The target is the EIIB type-1 domain of the beta-glucoside-specific PTS component EIIBCA from Dickeya chrysanthemi: MNYETLASEIRDGVGGQENIISVIHCATRLRFKLRDNTNANADALKNNPGIIMVVESGGQFQVVVGNQVADVYQALLSLDGMARFS

The starting binder is a nanobody of 119 residues: ELQLVESGGGLVQAGGSLTVSCAASGDISNIFSMGWSRQAPGKERELVAEIYINGGTLYADTVKGRFTISRDNAKNTLYLQMNSLKPEDTAMYYCAANSDPDPDEFQHWGQGTQVTVSG

This is the structural model for those sequences.
């Protein structure tokens, strides 16, 4: 599956690459550390059909995407300016 | 203190349907998500379906379109409706719960209910 659109929507929804300090993933979630959580558009993310849930916990801004998270993560890192987060 | 008790397992013929249930009791106020995992003999445990507190759901590719997870909050009961059952669905089915939104894994597990699909 092609996850480029979802990855781009997530990058924009967390406030763009300038707002991202780091990103990792686990079994179902992207886990962001953001410079300023108020720059994220949590409502846009919550309404995205590719996103199950948004969680702020453990000092992270988390985006639950499901079992395909590794593919979404790779698509995210492939966006312009995002390779530095690998 | 959170207790999960499965029921409804049994023997069913291929192509048939079965509903398994999970009653949650005890410390239920902090449940972030609940789900079903299964383990066939000689295989690793695999996630089948999960339902989150916001109503969002997740399904394994192997069951998508055939299985439906649902939750009755008034009864604190989780359901898995299994349609178009195949012999490869034969497994012990475990109810599980995540009570901490931070870890991406279940912390609470039931004893399991056996589902056997013949034919």
């Amino acid at each position: 599956m092609n996850y480029e659109t979802l990855a781009s929507e997530i990058r924009d929804g967390v406030g763009g690459q300038e707002n991202i300090i780091s990103v990792i993933h686990c079994a179902t979630r992207l886990r962001f550390k953001l410079r300023d959580n108020t720059n994220a558009n949590a409502d846009a993310l919550k309404n995205n059909p590719g996103i199950i849930m948004v969680v702020e916990s453990g000092g992270q801004f988390q985006v639950v995407v499901g079992n395909q998270v590794a593919d979404v993560y790779q698509a995210l890192l492939s966006l312009d300016g995002m390779a530095r987060f690998s | 203190e959170l207790q999960l008790v499965e029921s409804g397992g049994g023997l069913v013929q291929a192509g048939g349907s079965l509903t398994v249930s999970c009653a949650a009791s005890g410390d239920i106020s902090n449940i972030f998500s609940m789900g079903w995992s299964r383990q066939a003999p000689g295989k690793e445990r695999e996630l089948v379906a999960e339902i989150y507190i916001n109503g969002g759901t997740l399904y394994a590719d192997t069951v998508k379109g055939r299985f439906t997870i649902s939750r009755d909050n008034a009864k604190n009961t989780l359901y898995l409706q299994m349609n178009s059952l195949k012999p490869e669905d034969t497994a012990m089915y475990y109810c599980a719960a995540n009570s901490d939104p931070d870890p991406d894994e279940f912390q609470h597990w039931g004893q399991g209910t056996q589902v056997t699909v013949s034919g």

Numbering is sequential along each chain, not by an antibody scheme. All structures are modelled, and each outcome is inferred from a computed rating of the interface rather than measured.

The site has a hydrophobic patch and a polar one. Binder Phe32 in CDR1 and Tyr52, Asn54 and Leu58 in CDR2 cover target Ile52, Met53, Val55 and Val64. CDR3 residues 101 to 104 meet target Arg29, Arg31, Gln62 and the loop from Cys26 to Thr28. Each design is made from and compared with the reference, the best design so far.

## Design 1: G56N, D102P, D104E

These mutations give a predicted loss against the start. They remove binder Asp102's salt bridge to target Arg31, lengthen the acid that pairs with target Arg29, and add a side chain near target Ile52. The new binder cannot be placed reliably, so its contacts offer no explanation.

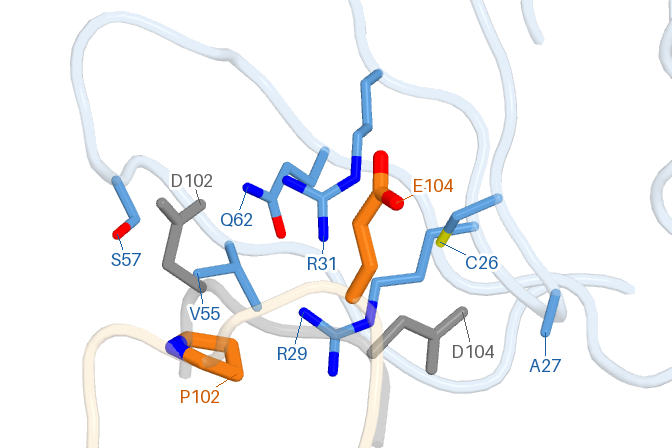
D104E and D102P near target Arg29 and Arg31, with old side chains gray, new ones orange and target residues blue. Only one of the repeated predictions is pictured each time, with dashes for its possible hydrogen bonds; only those that persist from model to model count as bonds in the text.

## Design 2: I53V, D102P, P103S

This combination comes out far ahead in the prediction and becomes the reference. Binder Pro102 gives up the salt bridge but rests against target Ser57, and its backbone hydrogen-bonds to target Gln62 as well as Arg31. Binder Ser103 keeps the backbone bond to target Arg29, while binder Val53 remains marginal.

Moving the proline may shape the loop better for backbone bonding, though no mutation is isolated. The gain comes even as binder Asp104 loses its salt bridge to target Arg29 and a hydrogen bond to target Thr28.

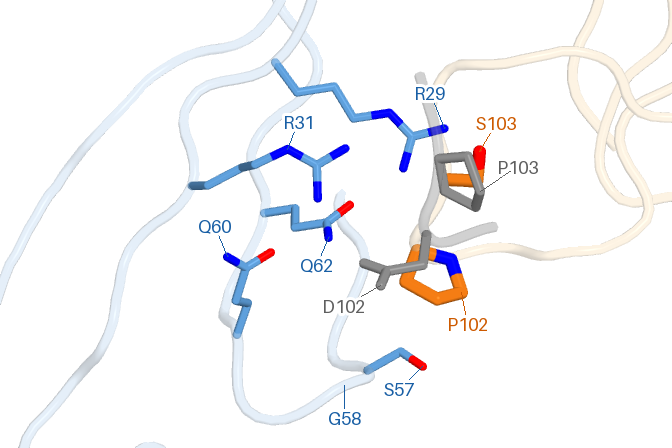
D102P and P103S beside target Arg29, Arg31, Ser57 and Gln62.

## Design 3: N54I, P101T, P102D

The result is a large predicted loss. Binder Ile54 still touches target Met53 but lacks the amide that bonded to target Ile52's backbone. Binder Thr101 keeps its backbone bond. Salt bridges to both target arginines return, so charge pairing is not enough to offset these changes.

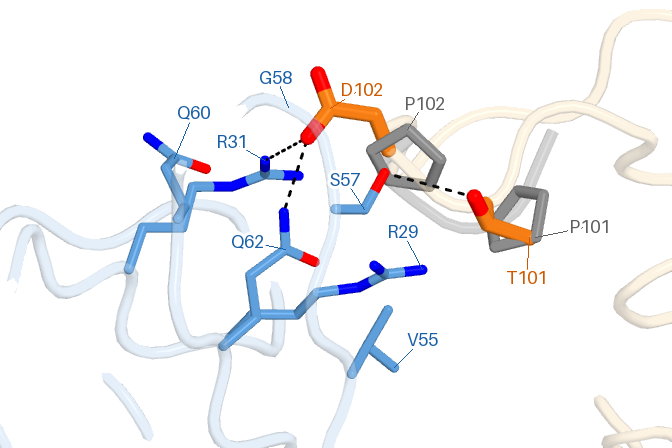
P102D and P101T near target Arg29, Arg31 and Gln62.

## Design 4: T57W, Y59S, S103E

By the score, this design is far inferior. In the reference, binder Tyr59 and Ser103 bond through their backbones to target Asn67 and Arg29, and binder Thr57 grazes target Ile52. No dependable complex emerges, leaving the cause open.

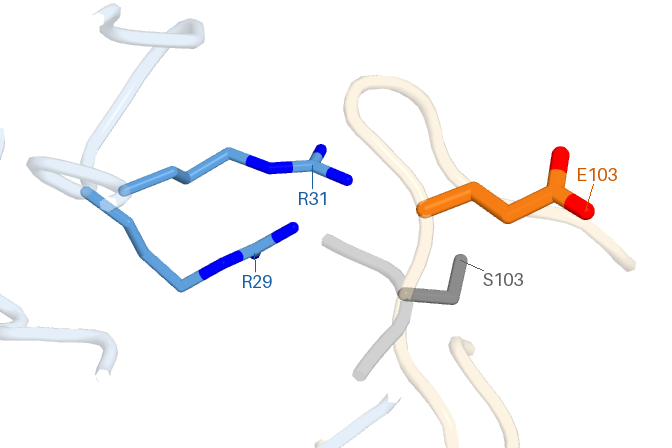
S103E beside target Arg29 and Arg31.

## Design 5: Y52S, Y59N, P102Q

Together these are predicted to be very harmful, and the binder's placement is uncertain. Serine removes the ring that covered target Ile52 and Val64, while glutamine frees a backbone that proline constrained. Either could contribute.

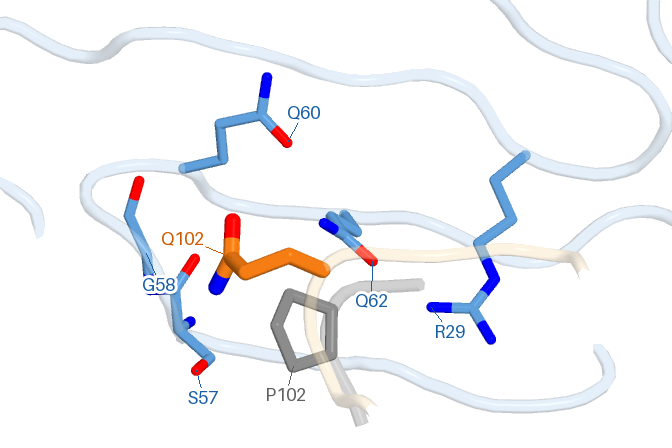
P102Q overlaid on the reference pose, near target Ser57 and Gln62.

## Design 6: F32L, L58V, P102W

This design falls far behind in the prediction, with no clear binding mode. Binder Phe32, on target Met53 and Val55, and binder Leu58, on target Thr28, Ile52 and Gly66, both shrink. Their packing may loosen, and tryptophan may be too bulky beside target Ser57.

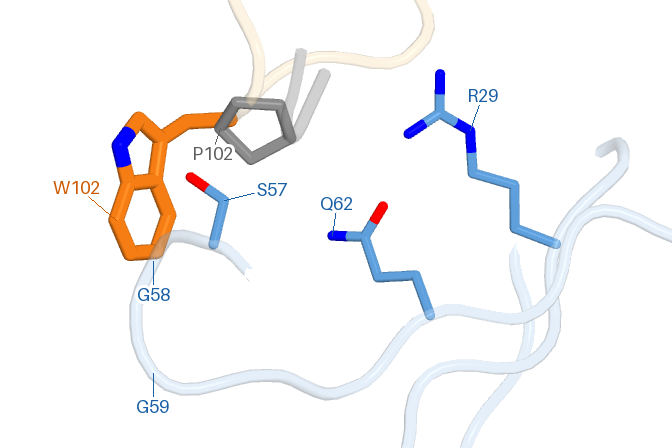
P102W overlaid on the reference pose, near target Ser57, Gly58 and Gln62.

## Design 7: Y52L, N54L, L58T

A large predicted loss follows. All three original side chains contact target Ile52, and the mutations remove an aromatic ring, a hydrogen-bonding amide and some hydrophobic bulk. That plausibly undermines CDR2's fit, although the new contacts are unresolved.

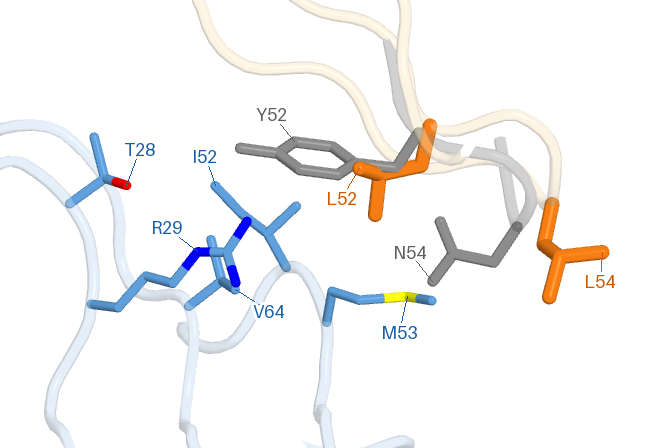
Y52L and N54L overlaid on the reference pose, near target Ile52, Met53 and Val64.

## Design 8: N54I, T57Y, P101A

These mutations prove far inferior by the score and yield no trustworthy pose. The binder again loses the amide that bonds to target Ile52. Alanine could keep binder Pro101's backbone bond to target Arg29, but may make the loop more flexible.

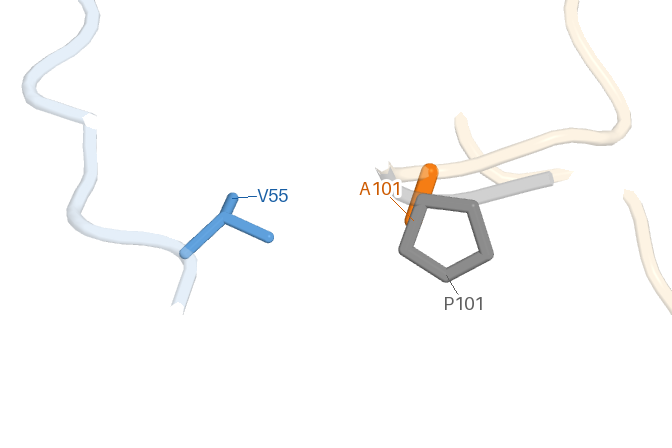
P101A near target Val55.

## Design 9: Y52W, L58N, P102D

The design comes out behind in the prediction. Binder Trp52 adds contact with target Met53, and binder Asn58 trades packing on target Thr28 and Ile52 for a bond to target Asn67's backbone. With binder Asp102, both salt bridges return. Losing the proline or the leucine may outweigh these additions.

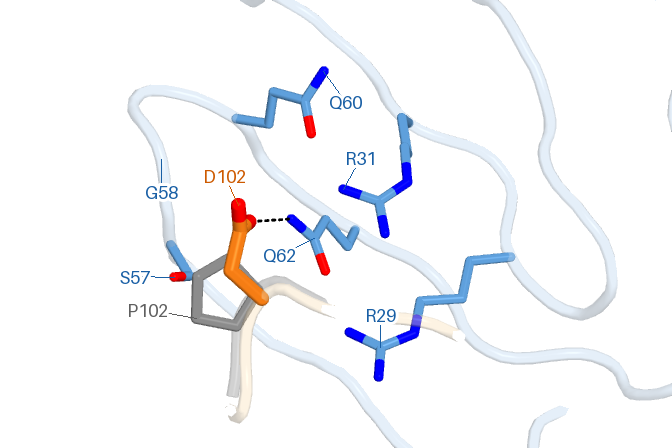
P102D beside target Arg31, Ser57 and Gln62.

## Design 10: G56N, S99T, D104E

These mutations give a predicted gain and are carried into a new reference. Where glycine hardly reached the target, binder Asn56 lies against target Ile52 and hydrogen-bonds to its backbone. Binder Glu104 leaves target Arg29, packs against target Ala27 and adds bonds to target Thr28, perhaps through its longer reach. Binder Thr99 makes no consistent contact.

G56N and D104E also appear in the losing design 1. The two designs differ only by I53V, S99T and P103S, so the surrounding sequence matters.

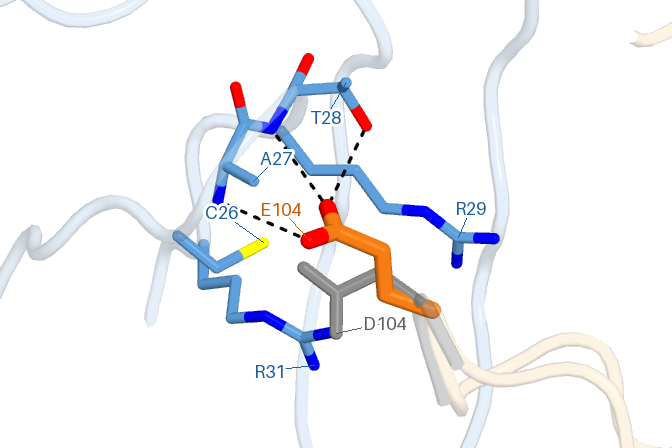
D104E beside target Cys26, Ala27, Thr28 and Arg29.

## Design 11: N56G, P102A, E104D

Against the new reference, the predicted loss is large. Binder Gly56 forfeits the bond to target Ile52, and binder Ala102 keeps the backbone bond to target Arg31 but not to Gln62. Binder Asp104 regains its salt bridge to target Arg29 without rescuing the design.

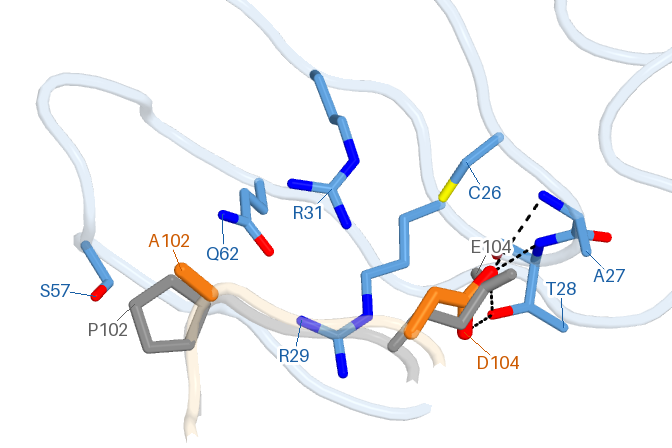
E104D and P102A near target Thr28, Arg29, Arg31 and Gln62.

## Design 12: I28V, N56G, P102A

This set is predicted to be very harmful. Binder residue 28 has no lasting target contact in either form, and the bonds to target Ile52 and Gln62 vanish as before. Because binder Glu104 stays, suspicion falls on N56G and P102A, whose effects cannot be separated.

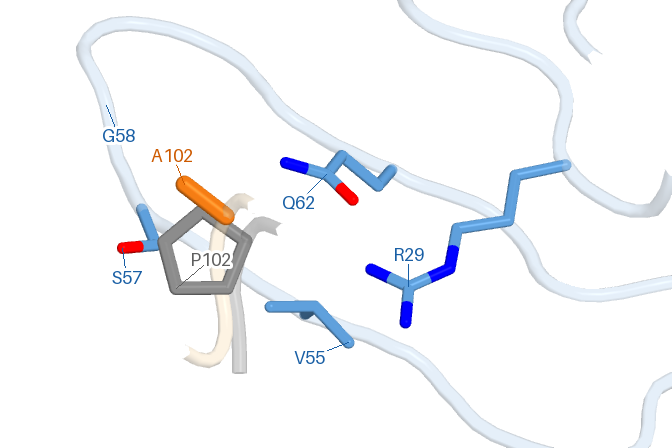
P102A near target Ser57 and Gln62.

## Design 13: V53Y, S103E, E104V

The prediction puts this design far behind and leaves its orientation unsettled. Valine cannot reproduce binder Glu104's side-chain hydrogen bonds to target Ala27 and Thr28. The added bulk at binder position 53 or charge at 103 may also count.

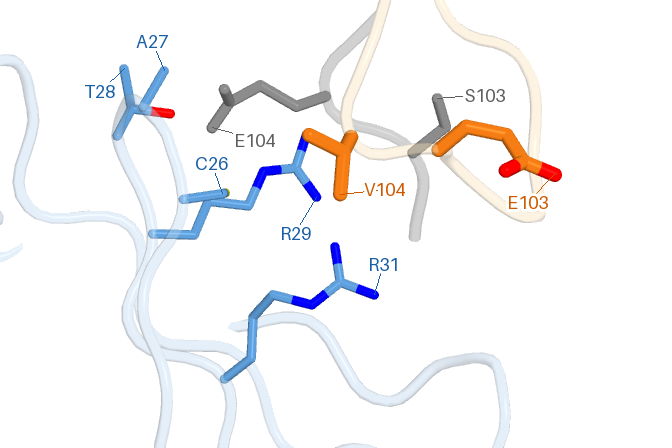
E104V and S103E near target Ala27, Thr28 and Arg29.

## Design 14: Y52F, N56G, P102A

The design is inferior by the score. Binder Phe52 keeps contact with target Ile52 but loses Met53, and the other two mutations again cost bonds to target Ile52 and Gln62. The contacts do not explain why the loss is milder than in design 12.

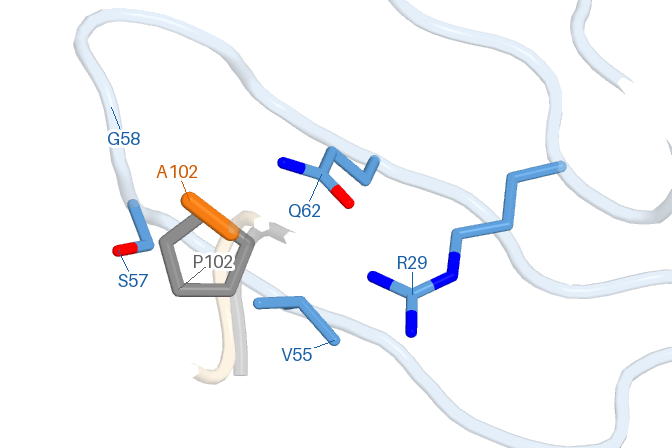
P102A with target Val55, Ser57 and Gln62.

## Design 15: Y52H, P101N, S103G

Here the predicted loss is large, and no reliable arrangement appears. Histidine offers target Ile52 and Met53 a smaller, more polar ring. The other mutations may loosen the backbone that bonded to target Arg29.

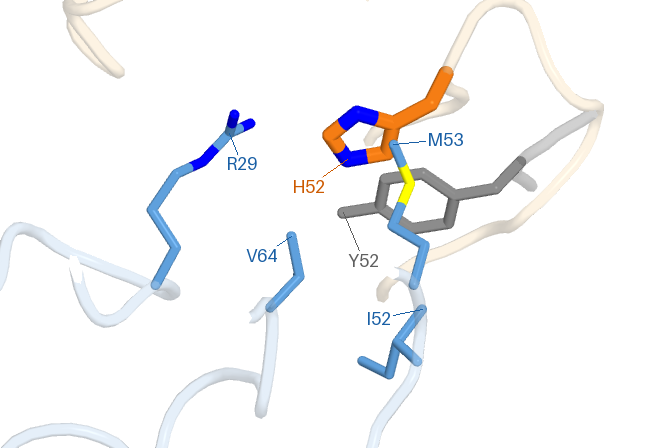
Y52H near target Ile52, Met53 and Val64.

## Design 16: V53L, N54V, S103Y

This trio comes out far behind in the prediction. Binder Val54 stays on target Met53 but loses the bond to target Ile52, a plausible cause that echoes design 3. Binder Leu53 loses its faint contact, while binder Tyr103 retains the backbone bond to target Arg29.

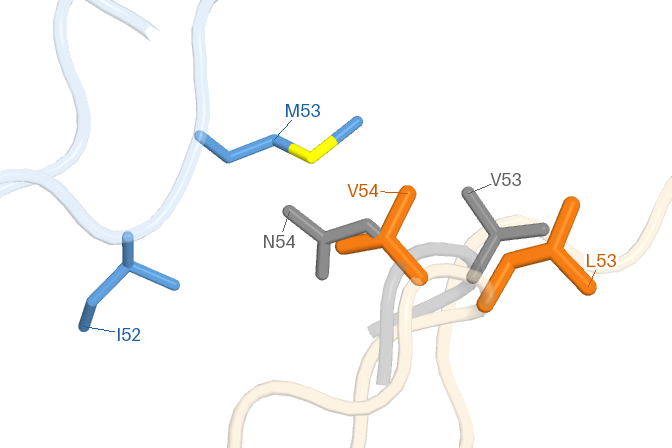
N54V and V53L near target Ile52 and Met53.

## Design 17: Y52H, L58R, S103L

The combination is predicted to be very harmful. Binder Tyr52 and Leu58 both lay against target Ile52, and more polar replacements may suit that hydrophobic surface poorly. The modelled complex is too uncertain to confirm this.

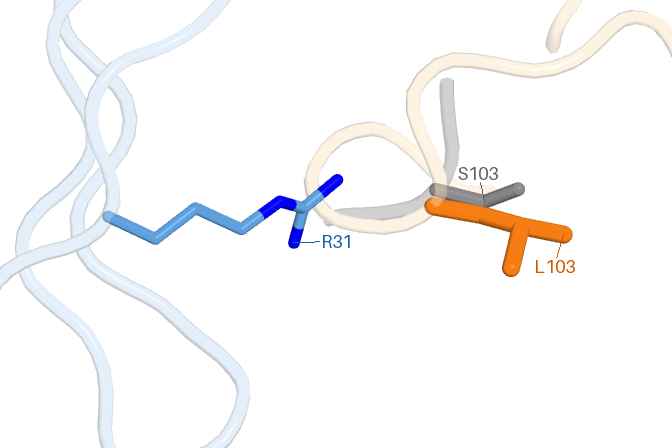
S103L overlaid on the reference pose, near target Arg31.

## Design 18: L58Y, P101E, E104M

The outcome is far inferior by the score, with no credible pose. Methionine lacks the carboxylate that bonded to target Ala27 and Thr28. The binder also loses a proline and gains bulk beside target Ile52, so blame cannot be assigned.

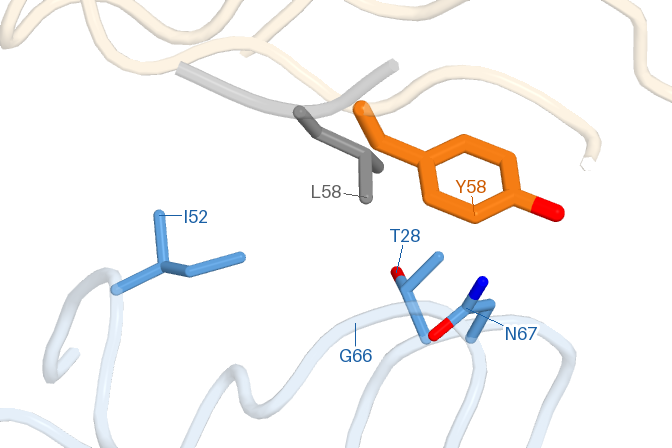
L58Y near target Thr28, Ile52, Gly66 and Asn67.

## Design 19: Y52K, T57L, S103T

These mutations bring a large predicted loss. A flexible, charged lysine replaces the ring on target Ile52 and Met53, which may be costly. With the binder's position in doubt, the other two mutations cannot be cleared.

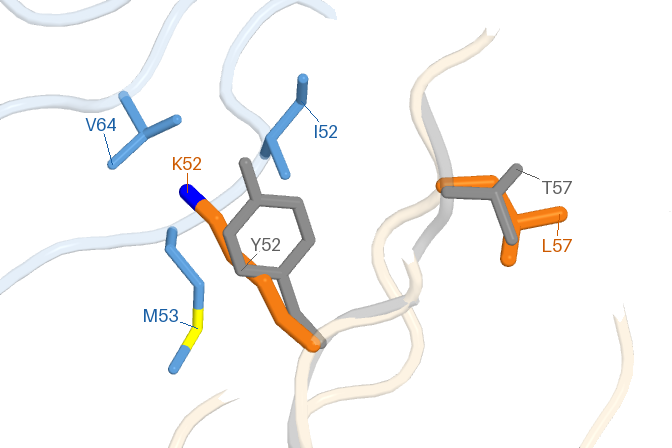
Y52K and T57L overlaid on the reference pose, near target Ile52, Met53 and Val64.

## What the target wants

The best design overall is design 10: ELQLVESGGGLVQAGGSLTVSCAASGDISNIFSMGWSRQAPGKERELVAEIYVNGNTLYADTVKGRFTISRDNAKNTLYLQMNSLKPEDTAMYYCAANTDPPSEEFQHWGQGTQVTVSG

It carries I53V, G56N, S99T, D102P, P103S and D104E, comes out far ahead of the start in the prediction, and has a confidently modelled interface.

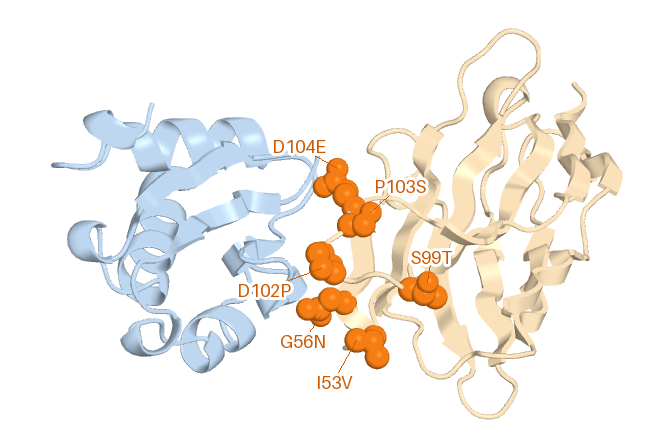
The final complex, with the target pale blue, the binder pale orange and side chains that differ from the start as orange spheres.

Because mutations come in groups, preferences at single positions remain inferences. Over target Ile52, Met53 and Val55, the predictions favor aromatic binder residues Phe32 and Tyr52 with aliphatic Leu58. Beside them, the amides of binder Asn54 and Asn56 bond to target Ile52's backbone.

In CDR3 they favor Pro101, Pro102 and a small Ser103, which present backbone to target Arg29, Arg31 and Gln62. In that setting, binder Glu104 supplies a carboxylate for target Ala27 and Thr28.

The predictions disfavor designs with small or charged residues at binder position 52, hydrophobic ones at 54 or 104, or replacements for these prolines, even when the exchange restores salt bridges to the target's arginines.